# A Helical Minibinder on a Cupin Domain

The surface covered by this binder, on a cupin domain from Serratia fonticola, was a largely hydrophobic face of β-strands, bordered by loops and a short helix, with arginines at its edges. The binder was a helical protein of 87 residues. All structures and outcomes here were computed, and no affinity was measured.

Target sequence: MRNTLLDPYEDIPRIAVVTANDHPASSTFPSHTHRRSQFAYAASGTISVFTARENLVVPPQRACWIPAGIDHEMHMRGPVTMLNAFFTPDAARAAGLPDGCRVIGVSPCYKTC

Starting binder sequence: MLKLSEKQRDYALKMGFYYAVKEAEDIPLDEEIVKSLFGIKNEETYKKVKALLDEFYEALNKTDDPEEFAKIIKKYLEKVKKILASQ

Predicted structure:
């Protein structure tokens, strides 16, 4: 079971740091923040993400984006395998990436319907 | 700063994720994840997109300049988008 944390790698001089985690059903990752922006991919399972301004649901085989500095909490609805990429703020800004949270690859029909 | 539409930003994020996982080396990025992430419908398209993503990875590793990152991202984003549009 993989359980790699960002904390020891946050200041490594690389554009991105990747972690992989296997979380049991109904587990929670308590509210936290980090200096890197986060792309979180749900390889299996569903992740609920809670922030001060919005709540997101990440279905299996979808991802969410959480900009640097935003406090967030994650709840695993079932067993979750999560892959995370943590980007430096400079690289995210240079690439024109969003400054707000969002779910990636969600169909417009799904959101409307 | 690179000017991207909302849809282009999604592609840039997905390409950035590919870069990050490939850089990690000890975390597999299997074909199913790549197909799901980019909406790839067939094996021929997968092979073309993967080749472009690997070129993108190599190109990004040649520079530390943020202005070059933006140019490389835009270049490969348009190539990947074209391939996906033709599947």
């Amino acid at each position: 079971m993989r359980n790699t944390l960002l904390d020891p790698y946050e200041d490594i001089p690389r554009i991105a740091v990747v972690t992989a985690n296997d979380h049991p059903a109904s587990s929670t990752f308590p509210s936290h923040t980090h200096r890197r922006s986060q792309f979180a991919y749900a390889a299996s399972g569903t992740i609920s993400v809670f922030t001060a301004r919005e709540n997101l649901v990440v279905p299996p085989q979808r991802a969410c984006w959480i900009p640097a500095g935003i406090d967030h909490e994650m709840h695993m609805r079932g067993p979750v395998t999560m892959l995370n990429a943590f980007f430096t703020p400079d690289a995210a800004r240079a690439a024109g990436l969003p400054d707000g949270c969002r779910v990636i690859g969600v169909s417009p029909c799904y959101k409307t319907c | 700063m690179l000017k991207l539409s909302e849809k282009q930003r999604d592609y840039a994020l997905k390409m950035g994720f590919y870069y990050a996982v490939k850089e990690a080396e000890d975390i597999p990025l299997d074909e199913e994840i790549v197909k799901s992430l980019f909406g790839i419908k067939n094996e021929e398209t997968y092979k073309k997109v993967k080749a472009l993503l690997d070129e993108f990875y190599e190109a990004l590793n040649k520079t530390d300049d943020p202005e070059e990152f933006a140019k490389i991202i835009k270049k490969y984003l348009e190539k990947v988008k074209k391939i996906l549009a033709s599947q």

In the starting model, the binder's first helix lay across target F39, Y41, W65 and F87. Its second helix reached target Y41 and Q61, and its fourth met target I15 and A95. A script chose the mutations, applying each set to the best design so far. Residues below belong to the binder unless assigned to the target.

## The first helix and the strand face

The first design combined L2→I and L13→Y. L2 had rested on target A95, and L13 among target F39, W65, L97, P98 and I104. Predicted engagement was reduced relative to the start, and the pair was dropped. No reliable binding pose emerged. Tyrosine's ring and hydroxyl may have fitted poorly in that hydrophobic pocket, although L2→I could also have contributed.

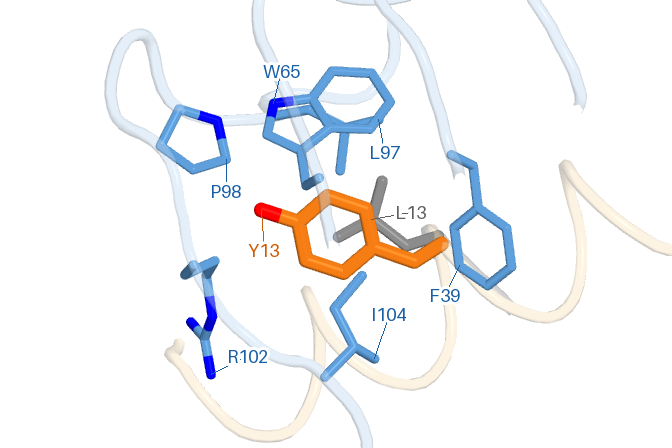
L13→Y near target F39, W65 and L97, with the old side chain gray, the new one orange and target residues blue. In every panel, a dashed line is a polar contact in that particular model; the text follows the consensus of the predictions, so the two can differ.

The next design carried D10→E, L37→I and P66→T. D10 had formed a salt bridge with target R102, while L37 grazed target F39 and Y41, and P66 grazed target A94. The complex was predicted to be about as strong as before, and the starting design stayed. E10 exchanged its bridge for contact with target I104, I37 met target Y41, and T66 met target A94. Gains and losses may have cancelled.

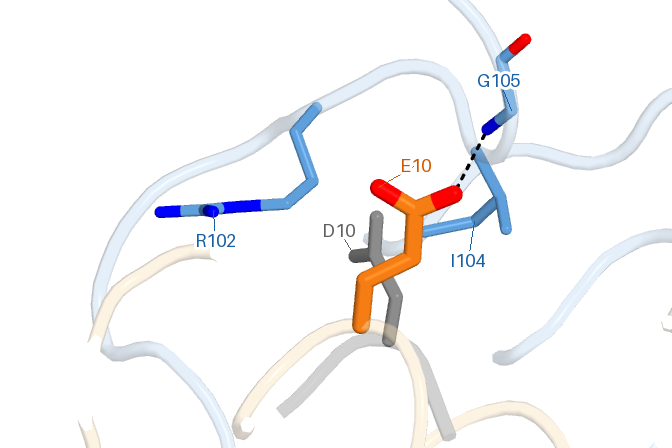
D10→E beside target R102, I104 and G105.

G16→H and A20→V enlarged two small first-helix residues facing target F87, which G16 had brushed and A20 had contacted more fully. Modelled binding deteriorated versus the start, and neither was kept. The binder could not be placed with confidence. A polar imidazole against a nonpolar surface, or a β-branched valine within the helix, might have been responsible.

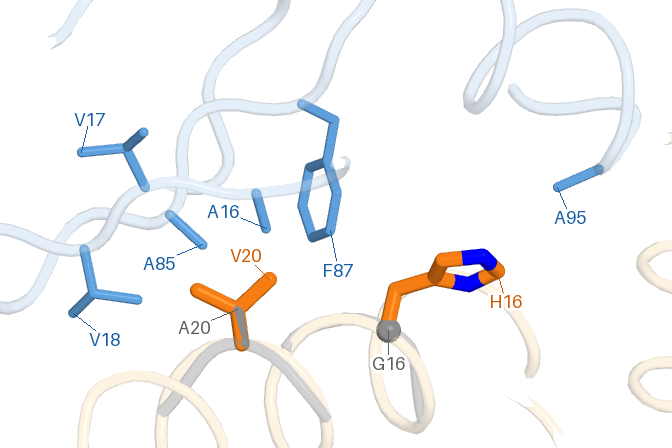
G16→H and A20→V laid onto the earlier pose, near target V18, A85 and F87.

K14→P, A24→L and S36→P followed. K14 had touched target I104, A24 had touched target V18, and S36 had hydrogen-bonded to the backbone of target Q61. Predicted engagement fell, so the starting design remained. There was no dependable pose to inspect, but proline lacks a backbone amide hydrogen, and placing it in both the first and second helices plausibly disturbed them.

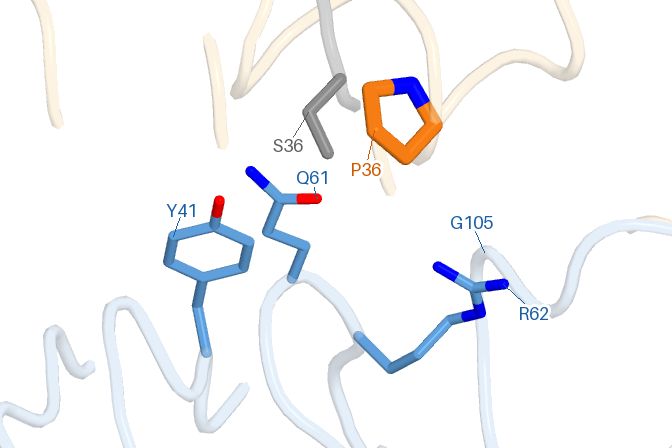
S36→P near target Y41, Q61 and R62.

R9→Q and K14→L removed two positive charges from the first helix. R9 had hydrogen-bonded to the backbone of target G96 and leaned on target P98, while K14 lay against target I104. The pair was expected to strengthen the complex, and this became the best design so far. Q9 preserved the arginine's contacts and added a hydrogen bond to target R102, while L14 reached target F39 as well as I104. E6 traded its salt bridge with target R102 for a backbone hydrogen bond. Broader hydrophobic cover and less positive charge near that arginine could both have helped.

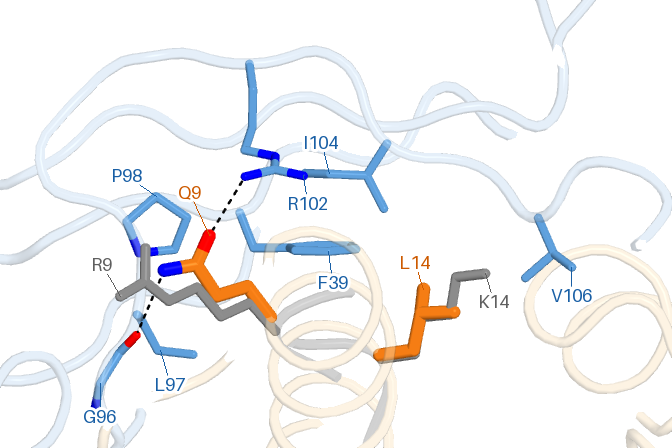
R9→Q and K14→L with target F39, G96, P98, R102 and I104.

## The pocket at target W65 and the flanking contacts

S36→L and F69→H altered the second and fourth helices. S36 now only skimmed target Q61, and F69 sat against target I15. Computed binding worsened versus the best design so far, and both were discarded. L36 contacted target Q61 and H69 still met target I15, but Q9 lost its hydrogen bond to target G96. That loss, or histidine's greater polarity beside a hydrophobic residue, may have outweighed the added packing.

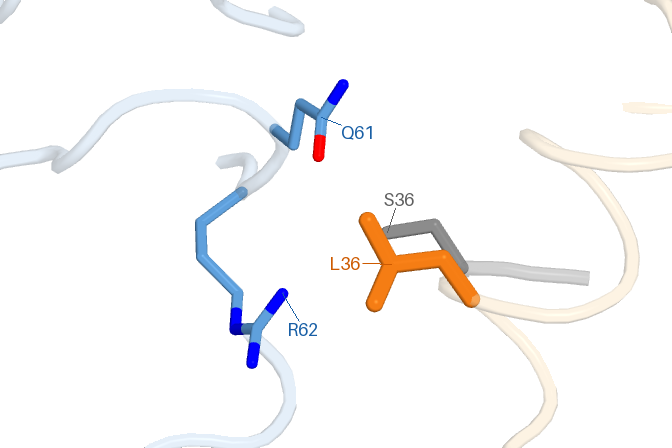
S36→L beside target Q61 and R62.

L4→M changed a loop residue at the fringe of target A95 and G96, and L13→N changed the leucine in the pocket at target W65. Engagement was predicted to decline, and neither was retained. M4 remained peripheral. N13 still touched target F39, W65 and L97 but no longer reached target P98 or I104, suggesting that a short, polar amide filled the pocket poorly.

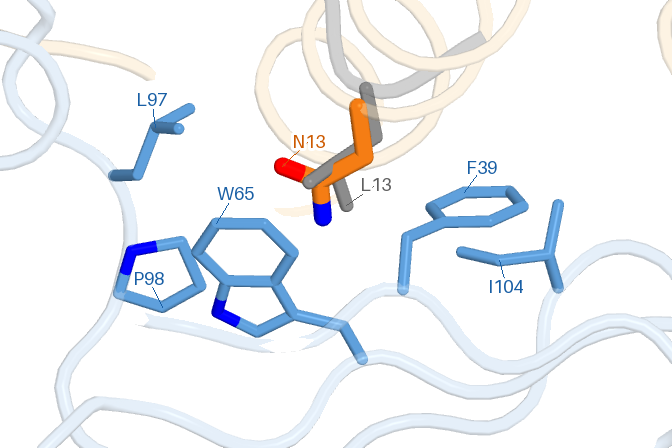
L13→N among target F39, W65, L97, P98 and I104.

L4→I and L13→K revisited the same fringe and pocket, joined by F38→L at a second-helix residue in faint contact with target V106. The set was expected to weaken the complex greatly and was rejected. No trustworthy pose was obtained. The cost of burying lysine's charge among nonpolar side chains was a likely cause, though it was not isolated.

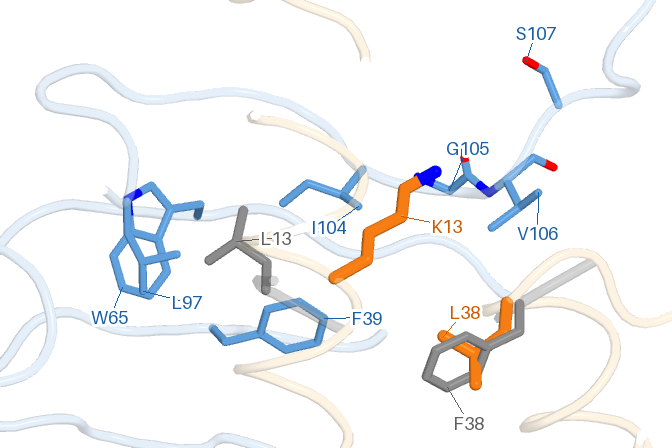
L13→K and F38→L laid onto the earlier pose, near target F39, W65, I104 and V106.

A12→F and E23→D changed first-helix residues that had made only glancing contact with target L97 and R14, respectively. Predicted binding deteriorated, and the pair was dropped. F12 lay against target A95 and L97, and D23 formed a salt bridge with target R14, yet Y19 lost target I15 and I73 lost target A95. The large ring may have gained its contacts at its neighbours' expense.

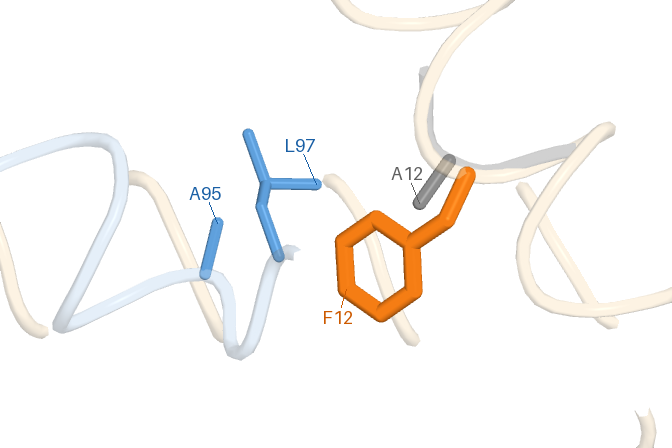
A12→F beside target A95 and L97.

L13→I and I27→L exchanged isomers in the pocket at target W65 and at a loop position touching target V18. Modelled engagement was comparable to that of the best design so far, which stayed in place. I13 reproduced the leucine's contacts, suggesting that the pocket accepted another aliphatic residue of the same size. L27 made no consistent contact, a loss perhaps offset by gains such as a salt bridge between E23 and target R14.

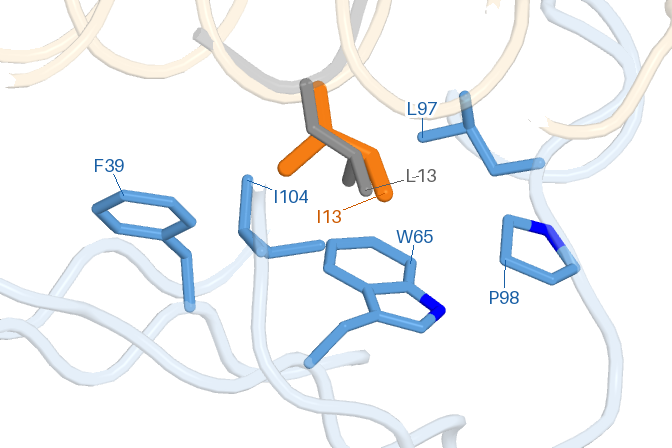
L13→I among target F39, W65, L97, P98 and I104.

A12→G and I27→A trimmed one residue that had grazed target L97 and another that had rested on target V18. The mutations were expected to weaken the complex and were not kept. G12 stayed marginal, A27 had no lasting contact, and Y19 lost target I15. Because the preceding design had tolerated losing the contact at position 27, glycine's tendency to destabilize helices was a plausible contributor.

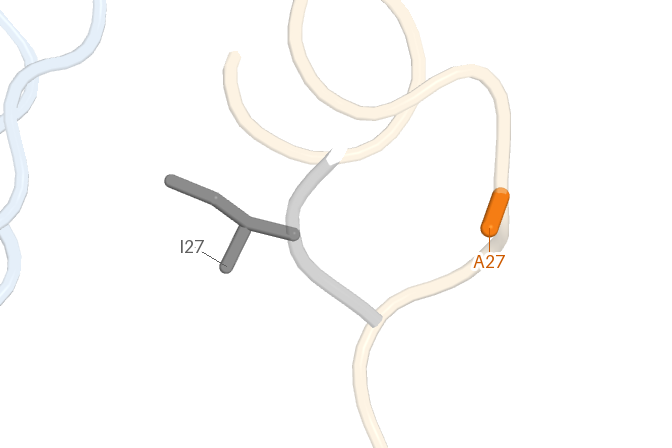
I27→A, with the old binder laid onto the new pose and no target residue near enough to draw.

L13→Y then returned alongside Y19→K. L13 had occupied the pocket at target W65, and Y19 had covered target I15. Computed binding deteriorated sharply, and the design was set aside. As with the earlier tyrosine at position 13, the model settled on no reliable pose. Crowding of the pocket was again plausible, perhaps compounded by replacing an aromatic contact with a charge.

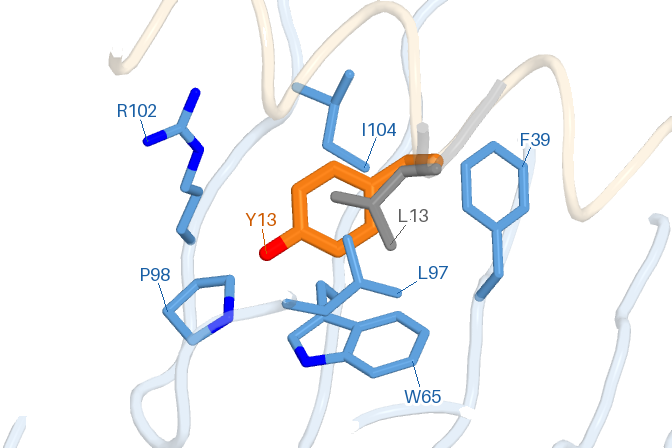
L13→Y near target F39, W65, L97 and I104.

## The surface around target F39 and F87

F17→L and I73→M came next. F17 had spanned target F39, Y41, L83 and A85, while I73, in the fourth helix, met target A95. Predicted engagement improved, and both mutations were carried forward. The pose shifted, with L17 against target F39, Y41 and A63, and M73 still on target A95. V21 gained target Y41, M1 gained target R93, and L2 formed a backbone-to-backbone hydrogen bond with target A94, although some contacts, including Q9's bond to target G96, disappeared. The smaller leucine may have let the helix settle differently, but its effect could not be separated from methionine's.

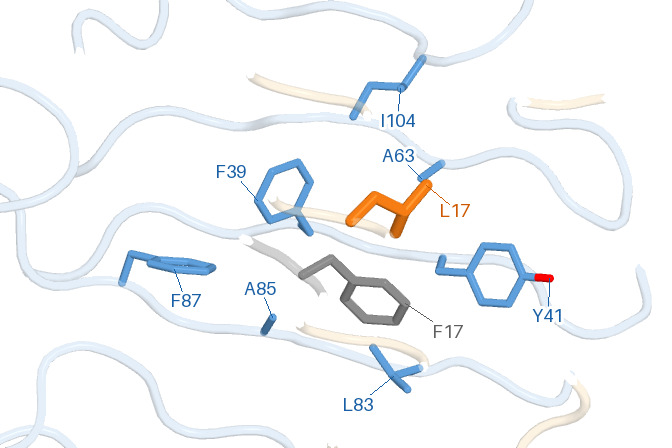
F17→L with target F39, Y41, A63, L83 and A85.

Y19→W changed a ring that now lay on target F87, and K71→R changed a fourth-helix residue with no regular target partner. The pair was expected to leave the complex about as strong, and it was not adopted. W19 spread across target A16, V18 and F87, R71 stayed unengaged, and D64 hydrogen-bonded to the backbone of target I15. The contacts did not explain why these additions brought no advantage.

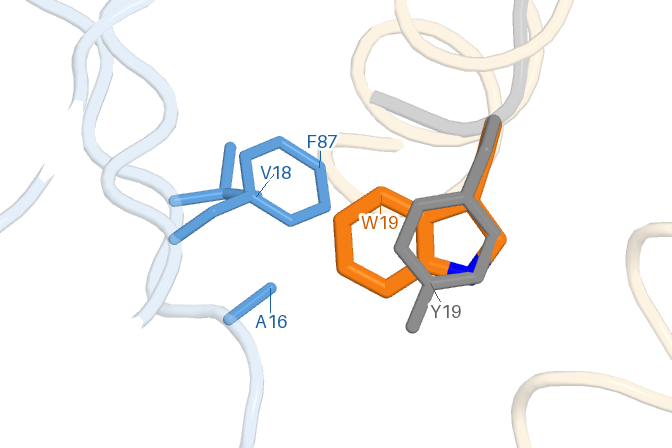
Y19→W beside target A16, V18 and F87.

L13→F was paired with D64→E. L13 had filled its usual pocket, now also touching target R102, and the loop residue D64 had skirted target P13, R14 and I15. Modelled binding fell far below that of the best design so far, and both were dropped. F13 retained the hydrophobic partners and E64 met target P13, but L2 lost its hold on target A94 and A95, and L17 lost target A63. Accommodating the ring may have displaced other parts of the binder.

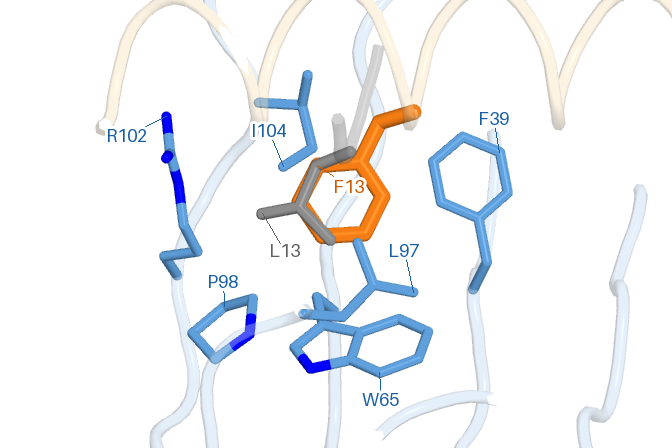
L13→F among target F39, W65, L97, R102 and I104.

M1→H, G16→I and E23→Q arrived together. M1 had touched target R93, G16 had scarcely reached target F39 and F87, and E23 had contacted target V18 while forming a salt bridge with target R14. Predicted engagement rose, making this the best design so far. I16 lay against both target phenylalanines, H1 met target R93 and A94, and Q23 kept target V18 without the bridge. Isoleucine probably filled a nonpolar gap left by glycine, and may have suited it better than the earlier histidine, though no design tested either alone.

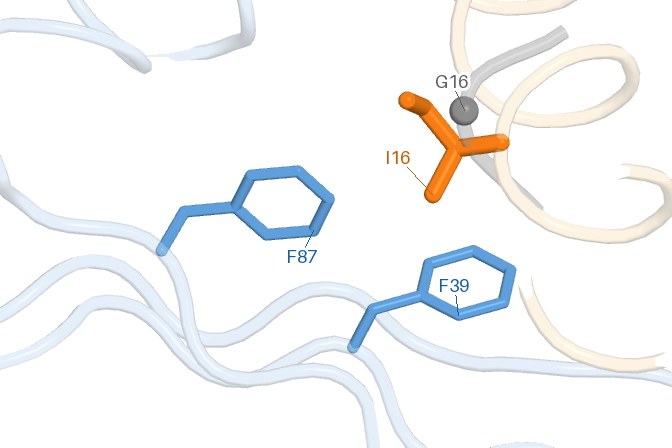
G16→I beside target F39 and F87.

## The rims at target A95 and R102

F69→W and A70→W placed adjacent tryptophans in the fourth helix. F69 had nestled among target I15, F87, A91 and A95, and A70 had touched target A94. The pair was expected to weaken the complex severely and was rejected. W69 kept only target I15 and F87, while W70 covered target A94 and A95. L2 lost target A95 and I16 lost target F39, suggesting that the added bulk pried other regions away.

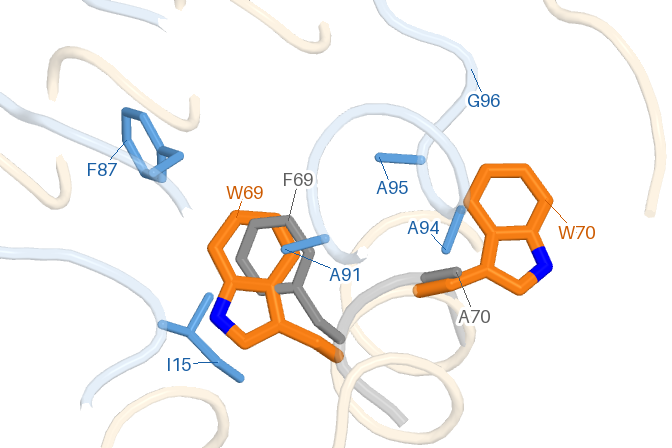
F69→W and A70→W with target I15, F87, A91, A94 and A95.

D10→E reappeared, this time with Y11→F. D10 had formed a salt bridge with target R102, whereas its helical neighbour Y11 had no persistent target contact. Computed binding improved, and both mutations were kept. E10 merely brushed target G105, and F11 remained unengaged. Elsewhere, Q9 regained its hydrogen bond to target G96 and A20 met target V18, while L14 lost target I104. These contacts offered no clear explanation, and D10→E had earlier been part of a neutral set.

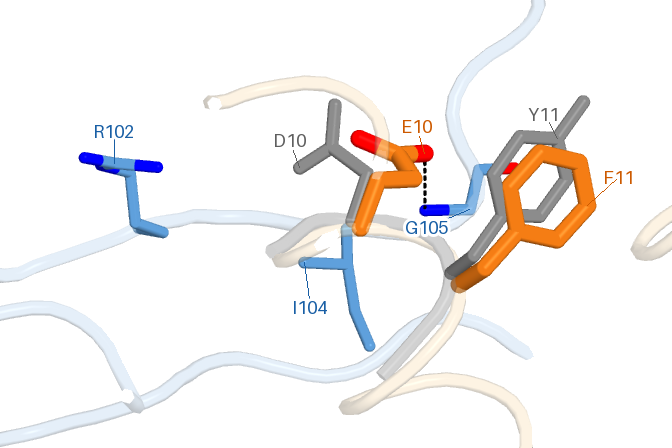
D10→E and Y11→F near target R102, I104 and G105.

E6→R and L13→F altered a first-helix glutamate in light contact with target R102 and the leucine in the pocket at target W65. Predicted engagement was greatly reduced, and neither was retained. R6 brought a positive charge close to target R102. F13 kept the pocket contacts, but Q9 lost its bond to target G96, V21 lost target Y41, and D64 lost a salt bridge with target R14. Charge repulsion and an oversized pocket residue could both have contributed.

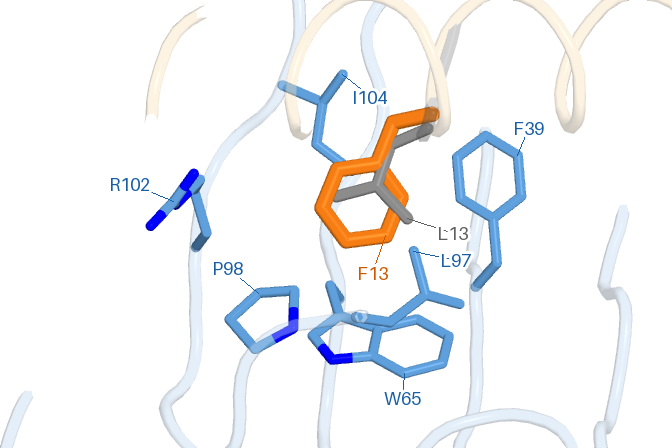
L13→F with target F39, W65, P98, R102 and I104.

## The interface as a whole

The best design overall carried M1→H, R9→Q, D10→E, Y11→F, K14→L, G16→I, F17→L, E23→Q and I73→M. Its predicted binding was far better than that of the start, and its interface was modelled with confidence.

Final binder sequence: HLKLSEKQQEFALLMILYYAVKQAEDIPLDEEIVKSLFGIKNEETYKKVKALLDEFYEALNKTDDPEEFAKIMKKYLEKVKKILASQ

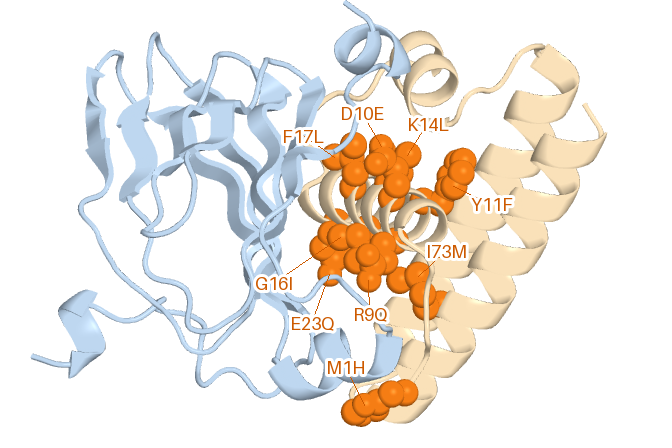
The final complex, with the target pale blue, the binder pale orange and side chains that differ from the start as orange spheres.

The predictions favored a first helix presenting medium-sized aliphatic side chains to the target's aromatic face. The evidence was fullest at position 13, where leucine or isoleucine suited the pocket of target F39, W65, L97, P98 and I104. Every design with an aromatic, polar or charged residue there fared worse, although each also carried other mutations. L14, I16 and L17 each entered in an improved design, and A20 and V21 extended the final nonpolar surface over target V18, Y41 and L83.

Around this core, the favored design used a neutral glutamine at position 9 to hydrogen-bond with target G96 and R102. Its N-terminal loop, F69, the small A70 and M73 enclosed the target's short helix, while the acidic D64 paired with target R14.

The predictions weighed against designs with prolines at helical positions 14 and 36, glycine or phenylalanine at 12, histidine at 69, paired tryptophans at 69 and 70, or arginine at 6 facing target R102. Larger side chains often gained local contacts while others vanished elsewhere, so the models favored filling open nonpolar space with residues just large enough to leave the rest of the interface seated.